# Shaping a nanobody against the ribosomal silencing factor RsfS

Our target is the bacterial protein RsfS: MTEDVARGDHTLAVSRMLAQRAAELLLEKKCEDVKILDVHGLTSATSFFVIATADSERKAEAAYEHVVEELKHEDERPLHVEGGESLHWVLIDYFDVVVHVFMPDERRFYDLESLWADAPVTEVEPPPDA

Our starting binder is this nanobody: QVQLVESGGALVQPGGSLRLSCAASGFDLSDYRSRWYRQAPGKEREWVAGIDKDGSFKSYEDSVEGRFTISRDDARNTVYLQMNSLKPEDTAVYYCAAAKFSIIALLYVYWGQGTQVTVSS

Here is the predicted structure of the unmutated complex.
Amino acid sequence: MTEDVARGDHTLAVSRMLAQRAAELLLEKKCEDVKILDVHGLTSATSFFVIATADSERKAEAAYEHVVEELKHEDERPLHVEGGESLHWVLIDYFDVVVHVFMPDERRFYDLESLWADAPVTEVEPPPDA
Amino acid sequence: QVQLVESGGALVQPGGSLRLSCAASGFDLSDYRSRWYRQAPGKEREWVAGIDKDGSFKSYEDSVEGRFTISRDDARNTVYLQMNSLKPEDTAVYYCAAAKFSIIALLYVYWGQGTQVTVSS
Repeated sequence: MTEDVARGDHTLAVSRMLAQRAAELLLEKKCEDVKILDVHGLTSATSFFVIATADSERKAEAAYEHVVEELKHEDERPLHVEGGESLHWVLIDYFDVVVHVFMPDERRFYDLESLWADAPVTEVEPPPDA
Repeated sequence: QVQLVESGGALVQPGGSLRLSCAASGFDLSDYRSRWYRQAPGKEREWVAGIDKDGSFKSYEDSVEGRFTISRDDARNTVYLQMNSLKPEDTAVYYCAAAKFSIIALLYVYWGQGTQVTVSS
């Protein structure tokens, strides 16, 4: 059997593509204010944050489950997921990409964007008419 | 006390190899993800490589992919960076870091003091 050694060996370019893909999946579930923060030079924890707002618990659940399921079909599995019970802040850890789905109050309170204000930011918007 | 100590930095000729070590004391590195960074004079610190806590996932900055290999030995509480085919542009102080994510604290981060790598004729 050819060993599947591609699991776990990514370049920065591959991780950037994963961040973009996760952002697109969040937009498919109508998450708002979706941003990618490039933190690879700023923190030792990860290379990219993907941050989005879900305005209800139902939307947060649908969004995070969509990201996990669709990326699984693309052979990307999270190392762990936190917050899936409360749904006010869901964290999905893909090692070099960490996805944050916040309800609005939590996004404003934790304010990761100000904590990482020096990070290059990509605002990811849905296409005008998909 | 809690610390990370890098070692193995040296002067080496272009095309040469070095193995850097990052030994943790005062905490169990097996609970942490680890990453290597480097900083050349007058430049910002840049990420080089990362490894998850169980070693099953590794990642590399584009310019070192295929030349550098990150690894861990949890029995020795140590992370390594094997650097092959070294180039003058790899000259820098190399730092290791260990990080642990938590939704409450976001992250815990420890840094080493750095080890100098110089690639020149």

The site we will look at on RsfS includes a polar loop from T43 to S47, nonpolar residues such as L79, L91 and F95, and the acids E82, D93 and D96. Every structure here is computed rather than measured, and so is every binding change, which reflects how a prediction model rates that variant's interface. Numbering runs sequentially along each chain, without an antibody scheme, and all substitutions are in the nanobody.

## 1. R33Y

Let's begin in CDR1, exchanging an arginine for tyrosine. The starting design cannot be placed reliably on RsfS, so we cannot say what its residues touch. This candidate ranks worse. Its placement is also uncertain, leaving no contacts to explain why.

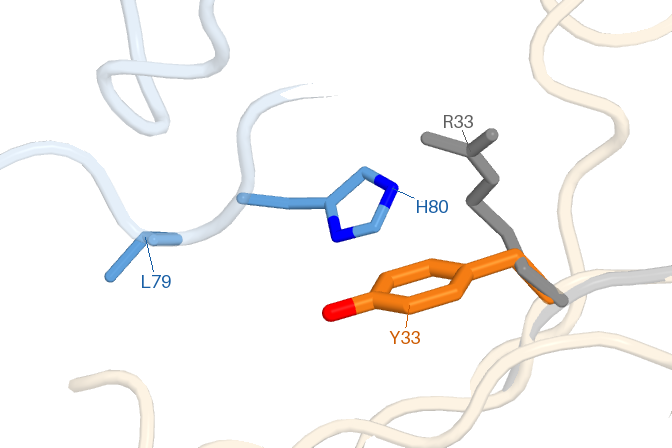
R33Y near target L79 and H80, with the old binder overlaid on the new pose, the old side chain gray, the new one orange and target residues blue. The close-ups each come from a single predicted structure, whose polar contacts are dashed; only those that persist from model to model count as bonds in the text.

## 2. F57L

In CDR2, a phenylalanine with unknown partners becomes leucine. The substitution is predicted to be tolerated, but brings no gain and is not kept. L57 rests against target R7, L79 and F95, suggesting that a ring is not essential here.

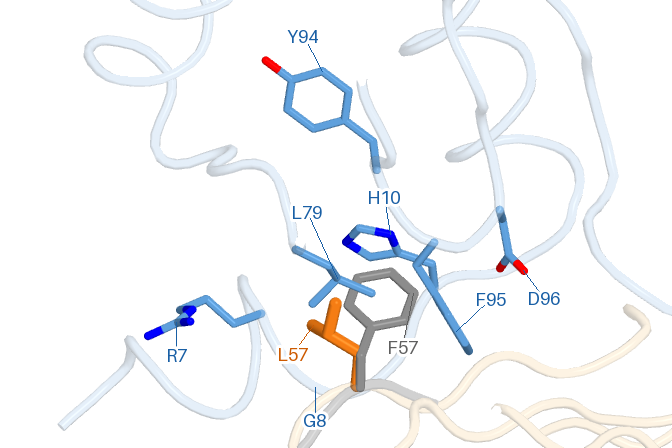
F57L beside target R7, H10, L79 and F95.

## 3. R33S

Back at R33, whose contacts are undefined, we have a small serine. Predicted binding is weaker. With no dependable pose, we can only suspect that arginine's length or charge matters.

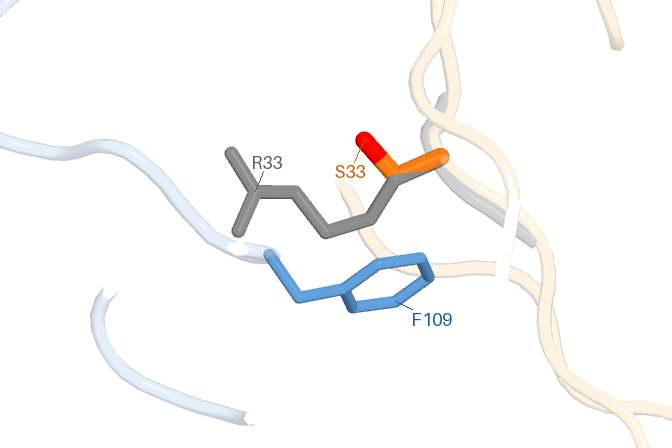
R33S near target F109, with the old binder overlaid on the new pose.

## 4. R35G/L106D

Now R35 in CDR1 loses its side chain, and L106 in CDR3 becomes acidic. Neither has established partners. The pair is predicted to be damaging, and the unsettled structure offers no explanation.

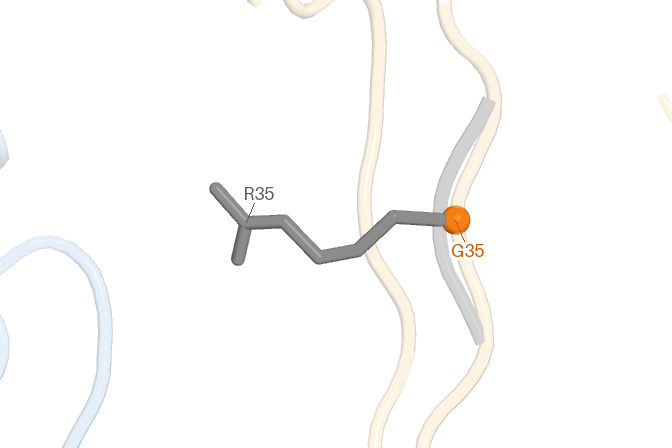
R35G, with the old binder overlaid on the new pose and no target residue close enough to draw.

## 5. R35S/K58R

Here serine replaces R35, while K58 in CDR2 keeps its charge as arginine. Again, the original contacts are unknown. The candidate ranks below the start, and its pose is too doubtful to interpret.

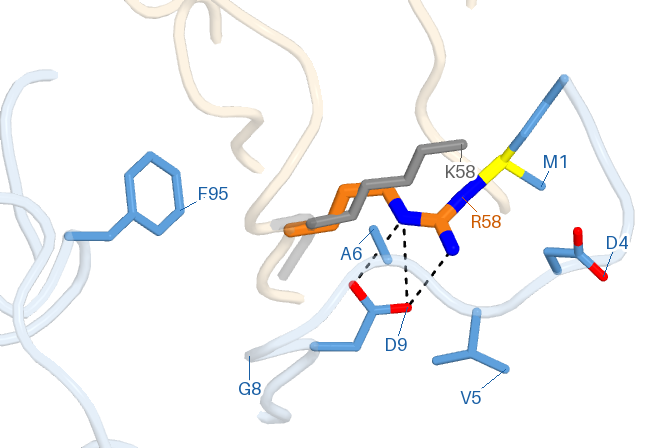
K58R near target D4, G8, D9 and F95.

## 6. R33Q/S59K/A99D

This candidate alters a charge in each CDR, at positions with no known contacts so far. Together, the substitutions are predicted to diminish binding. No trustworthy pose emerges, though the result fits the earlier losses at position 33.

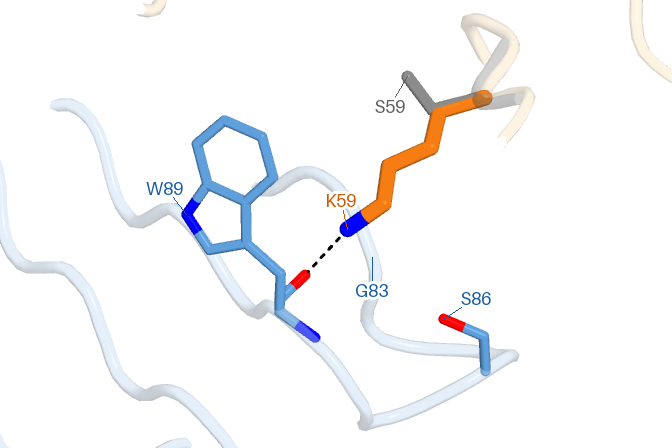
S59K near target G83, S86 and W89, with the old binder overlaid on the new pose.

## 7. R35T/D52M

Two charged residues with undefined partners, R35 and CDR2's D52, become neutral. Predicted binding weakens, and the uncertain placement cannot tell us why. The start remains the best design so far.

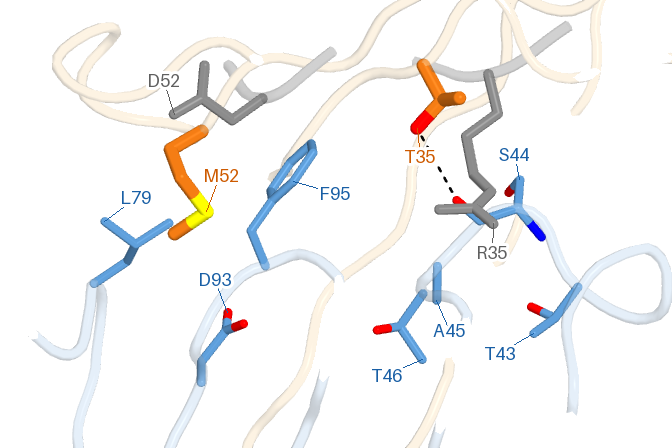
R35T/D52M among target S44, T46, L79, D93 and F95.

## 8. V109E

Next, a CDR3 valine, its contacts likewise unknown, becomes glutamate. This ranks far better, and we carry it forward. We now have a credible pose, in which E109 hydrogen-bonds to the side chains of target T43 and S44 and to the S44 backbone. A carboxylate can accept hydrogen bonds that valine's side chain cannot, so it probably anchors the nanobody to this loop.

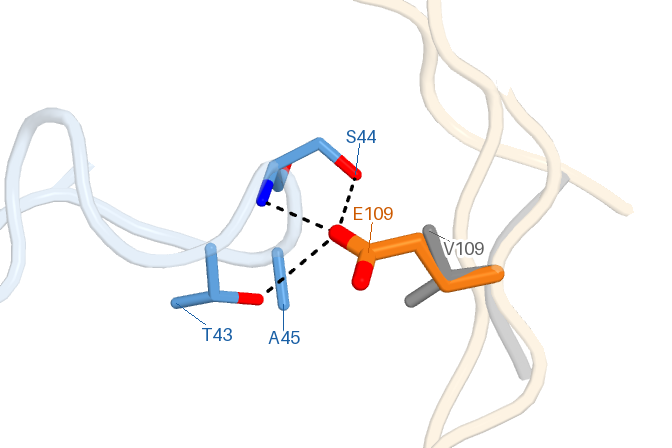
V109E beside target T43, S44 and A45.

## 9. R35N/A99S

In this pose, R35 forms a salt bridge with target D96 and hydrogen-bonds to the backbone of target S44 and T46. A99, in CDR3, touches target A45. With asparagine and serine in their places, the candidate ranks worse.

Both new residues hydrogen-bond to target S44, but target D96 loses its salt bridge and its hydrogen bond from binder S59. That loss plausibly outweighs the gains, although we cannot separate the two substitutions.

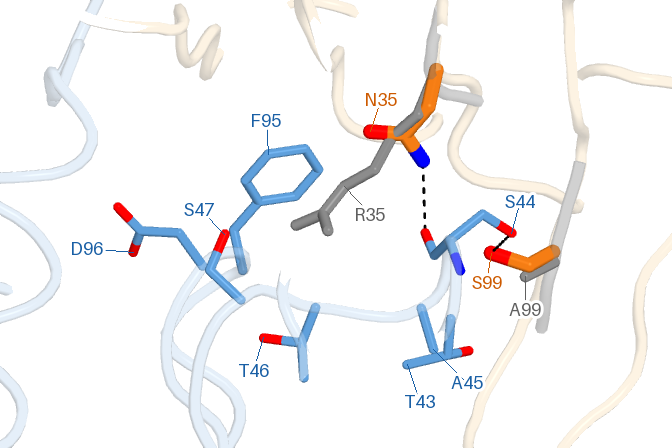
R35N/A99S with target S44, A45, T46 and D96.

## 10. F57Y

F57 lies against target G8, H10 and F95. What happens if it gains a hydroxyl? Predicted binding stays about the same, so phenylalanine remains. Y57 hydrogen-bonds to target H10 and touches L79 and F95. The new bond may only repay the cost of taking polar groups out of water.

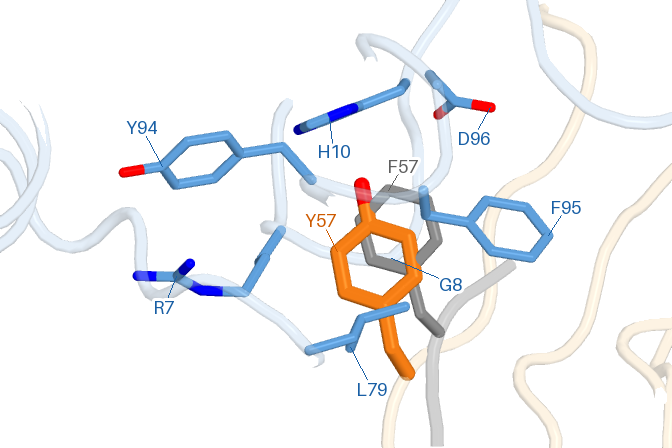
F57Y with target G8, H10, L79 and F95.

## 11. R33Y/I51L/F101Y

R33 pairs with target D93 and hydrogen-bonds to the backbone of target A45 and F95. I51 in CDR2 grazes target F95, while F101 in CDR3 meets target L91 and V98. Replacing all three is predicted to be severely damaging, and the pose becomes unreliable. Losing arginine's polar network is a reasonable suspect, but the other substitutions may contribute.

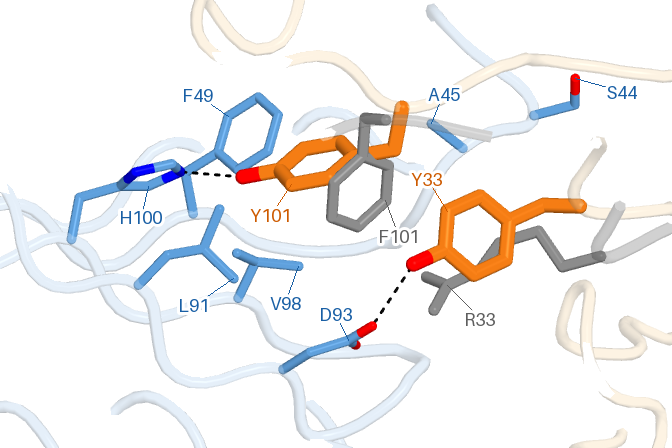
F101Y and R33Y near target A45, L91, D93 and V98.

## 12. F57Y/F101V/A105R

Tyrosine returns at 57, now with two CDR3 substitutions. Beforehand, F57 touches target G8, H10 and F95, F101 touches target L91 and V98, and A105 has no steady partner. The combination is predicted to boost binding and becomes the best design so far.

V101 keeps those nonpolar contacts, adds target A45, and hydrogen-bonds through its backbone to target H80. Y57 rests on target H10, and R105 finds no lasting contact. Perhaps the smaller valine lets CDR3 settle closer, but the gain belongs to the trio.

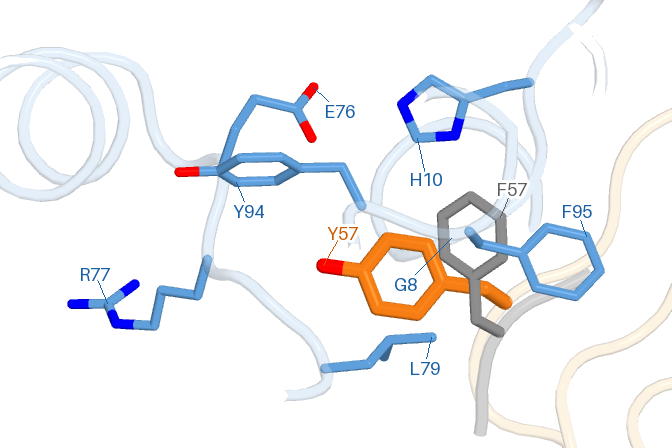
F57Y near target H10, R77, L79 and F95.

## 13. K58D/R105K/E109R

Two charges are reversed here, and one is conserved. K58 skims target G8, D9 and H10, R105 has no regular partner, and E109 hydrogen-bonds to target T43 and S44. Predicted binding is far weaker.

R109 only brushes target T43, S44 and W116, while D58 stays marginal and K105 unengaged. The lost glutamate bonds are the likeliest cause, given what V109E achieves alone.

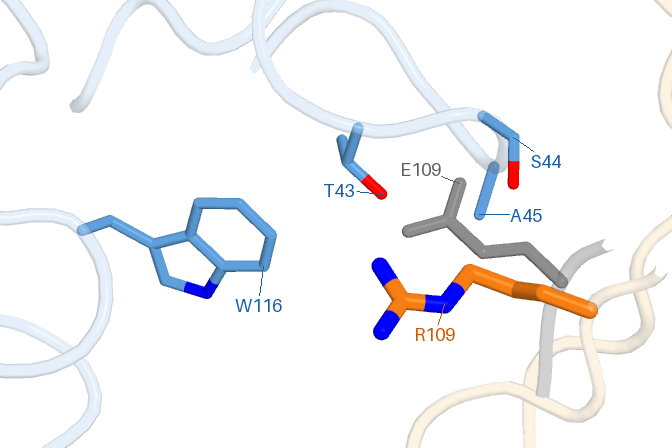
E109R beside target T43, S44 and W116.

## 14. S56R/I103R

Both positions become arginine. S56 in CDR2 has no consistent contact, whereas I103 in CDR3 lies against target E82 and W89, its backbone hydrogen-bonded to E82. The candidate ranks better, and both substitutions are kept.

R103 preserves those interactions and adds a salt bridge to target E82, a hydrogen bond to the W89 backbone and contact with L91. R56 just reaches target L79, and binder Y57 trades target H10 for a hydrogen bond to the target's R77 backbone. Arginine's long stem and charged tip seem suited to the mixed surface around position 103, though neither substitution is tested alone.

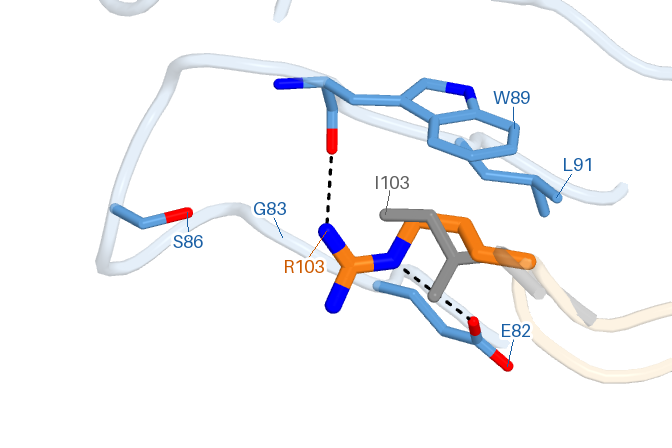
I103R with target E82, W89 and L91.

## 15. R35Q/R103G

R35 now engages target S44, T46, S47 and D96, while R103 spans target E82, W89 and L91. Changing them to glutamine and glycine is predicted to diminish binding.

Q35 reaches only target S44, G103 retains only its backbone bond to target E82, and binder W111 loses touch with target S44. The missing salt bridges and reduced packing probably account for the drop.

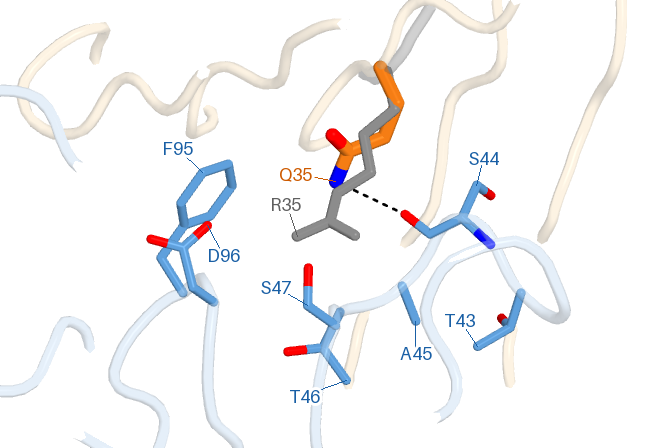
R35Q near target S44, T46, S47 and D96.

## 16. R33M/R35L/V101L

Here both CDR1 arginines, partners of target D93 and D96, become nonpolar. V101, which sits against target A45, L91 and V98, grows to leucine. The candidate ranks far worse and can no longer be placed with confidence. Nonpolar side chains presumably cannot replace the arginines' polar bonds, and the bulkier leucine may add to the cost.

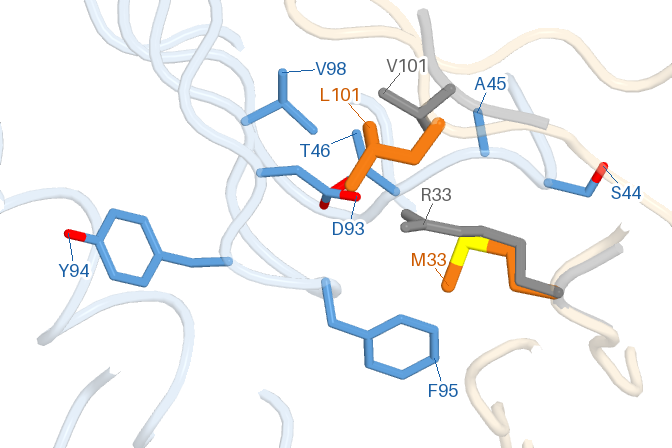
V101L and R33M near target A45, D93, F95 and V98, with the variant overlaid on the earlier design's pose.

## What the predictions favor

The best design overall is candidate 14, carrying S56R/F57Y/F101V/I103R/A105R/V109E: QVQLVESGGALVQPGGSLRLSCAASGFDLSDYRSRWYRQAPGKEREWVAGIDKDGRYKSYEDSVEGRFTISRDDARNTVYLQMNSLKPEDTAVYYCAAAKVSRIRLLYEYWGQGTQVTVSS

It ranks far better than the start, with a moderately confident predicted interface.

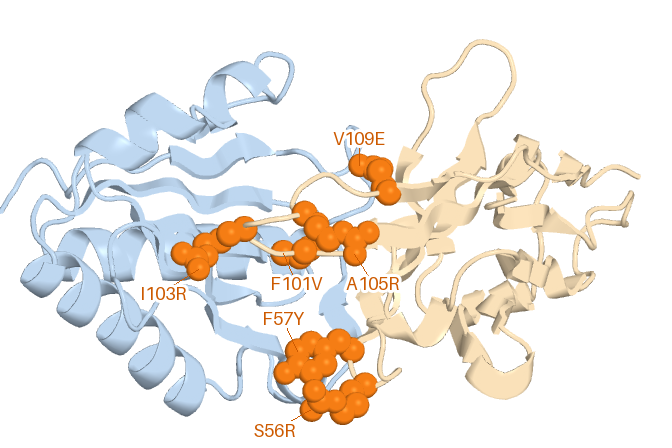
The final complex, with RsfS pale blue, the nanobody pale orange and side chains that differ from the start as orange spheres.

So what does RsfS want from a binder? The clearest predicted preference is glutamate at 109, accepting hydrogen bonds from target T43 and S44. The predictions also favor arginines at 33, 35 and 103, facing target D93, D96 and E82 respectively, and a compact nonpolar residue at 101 against target A45, L91 and V98. The evidence for 35, 101 and 103 comes only from combined substitutions.

Around this core, binder Y37 and W111 support the contact with target T43 and S44, while the backbones of binder K58 and Y60 pair with the target's backbone around H10. Position 57 tolerates phenylalanine, leucine or tyrosine near target F95.

The predictions argue against removing the CDR1 arginines, putting a positive charge at 109, or giving up a salt bridge for short polar side chains that reach only target S44.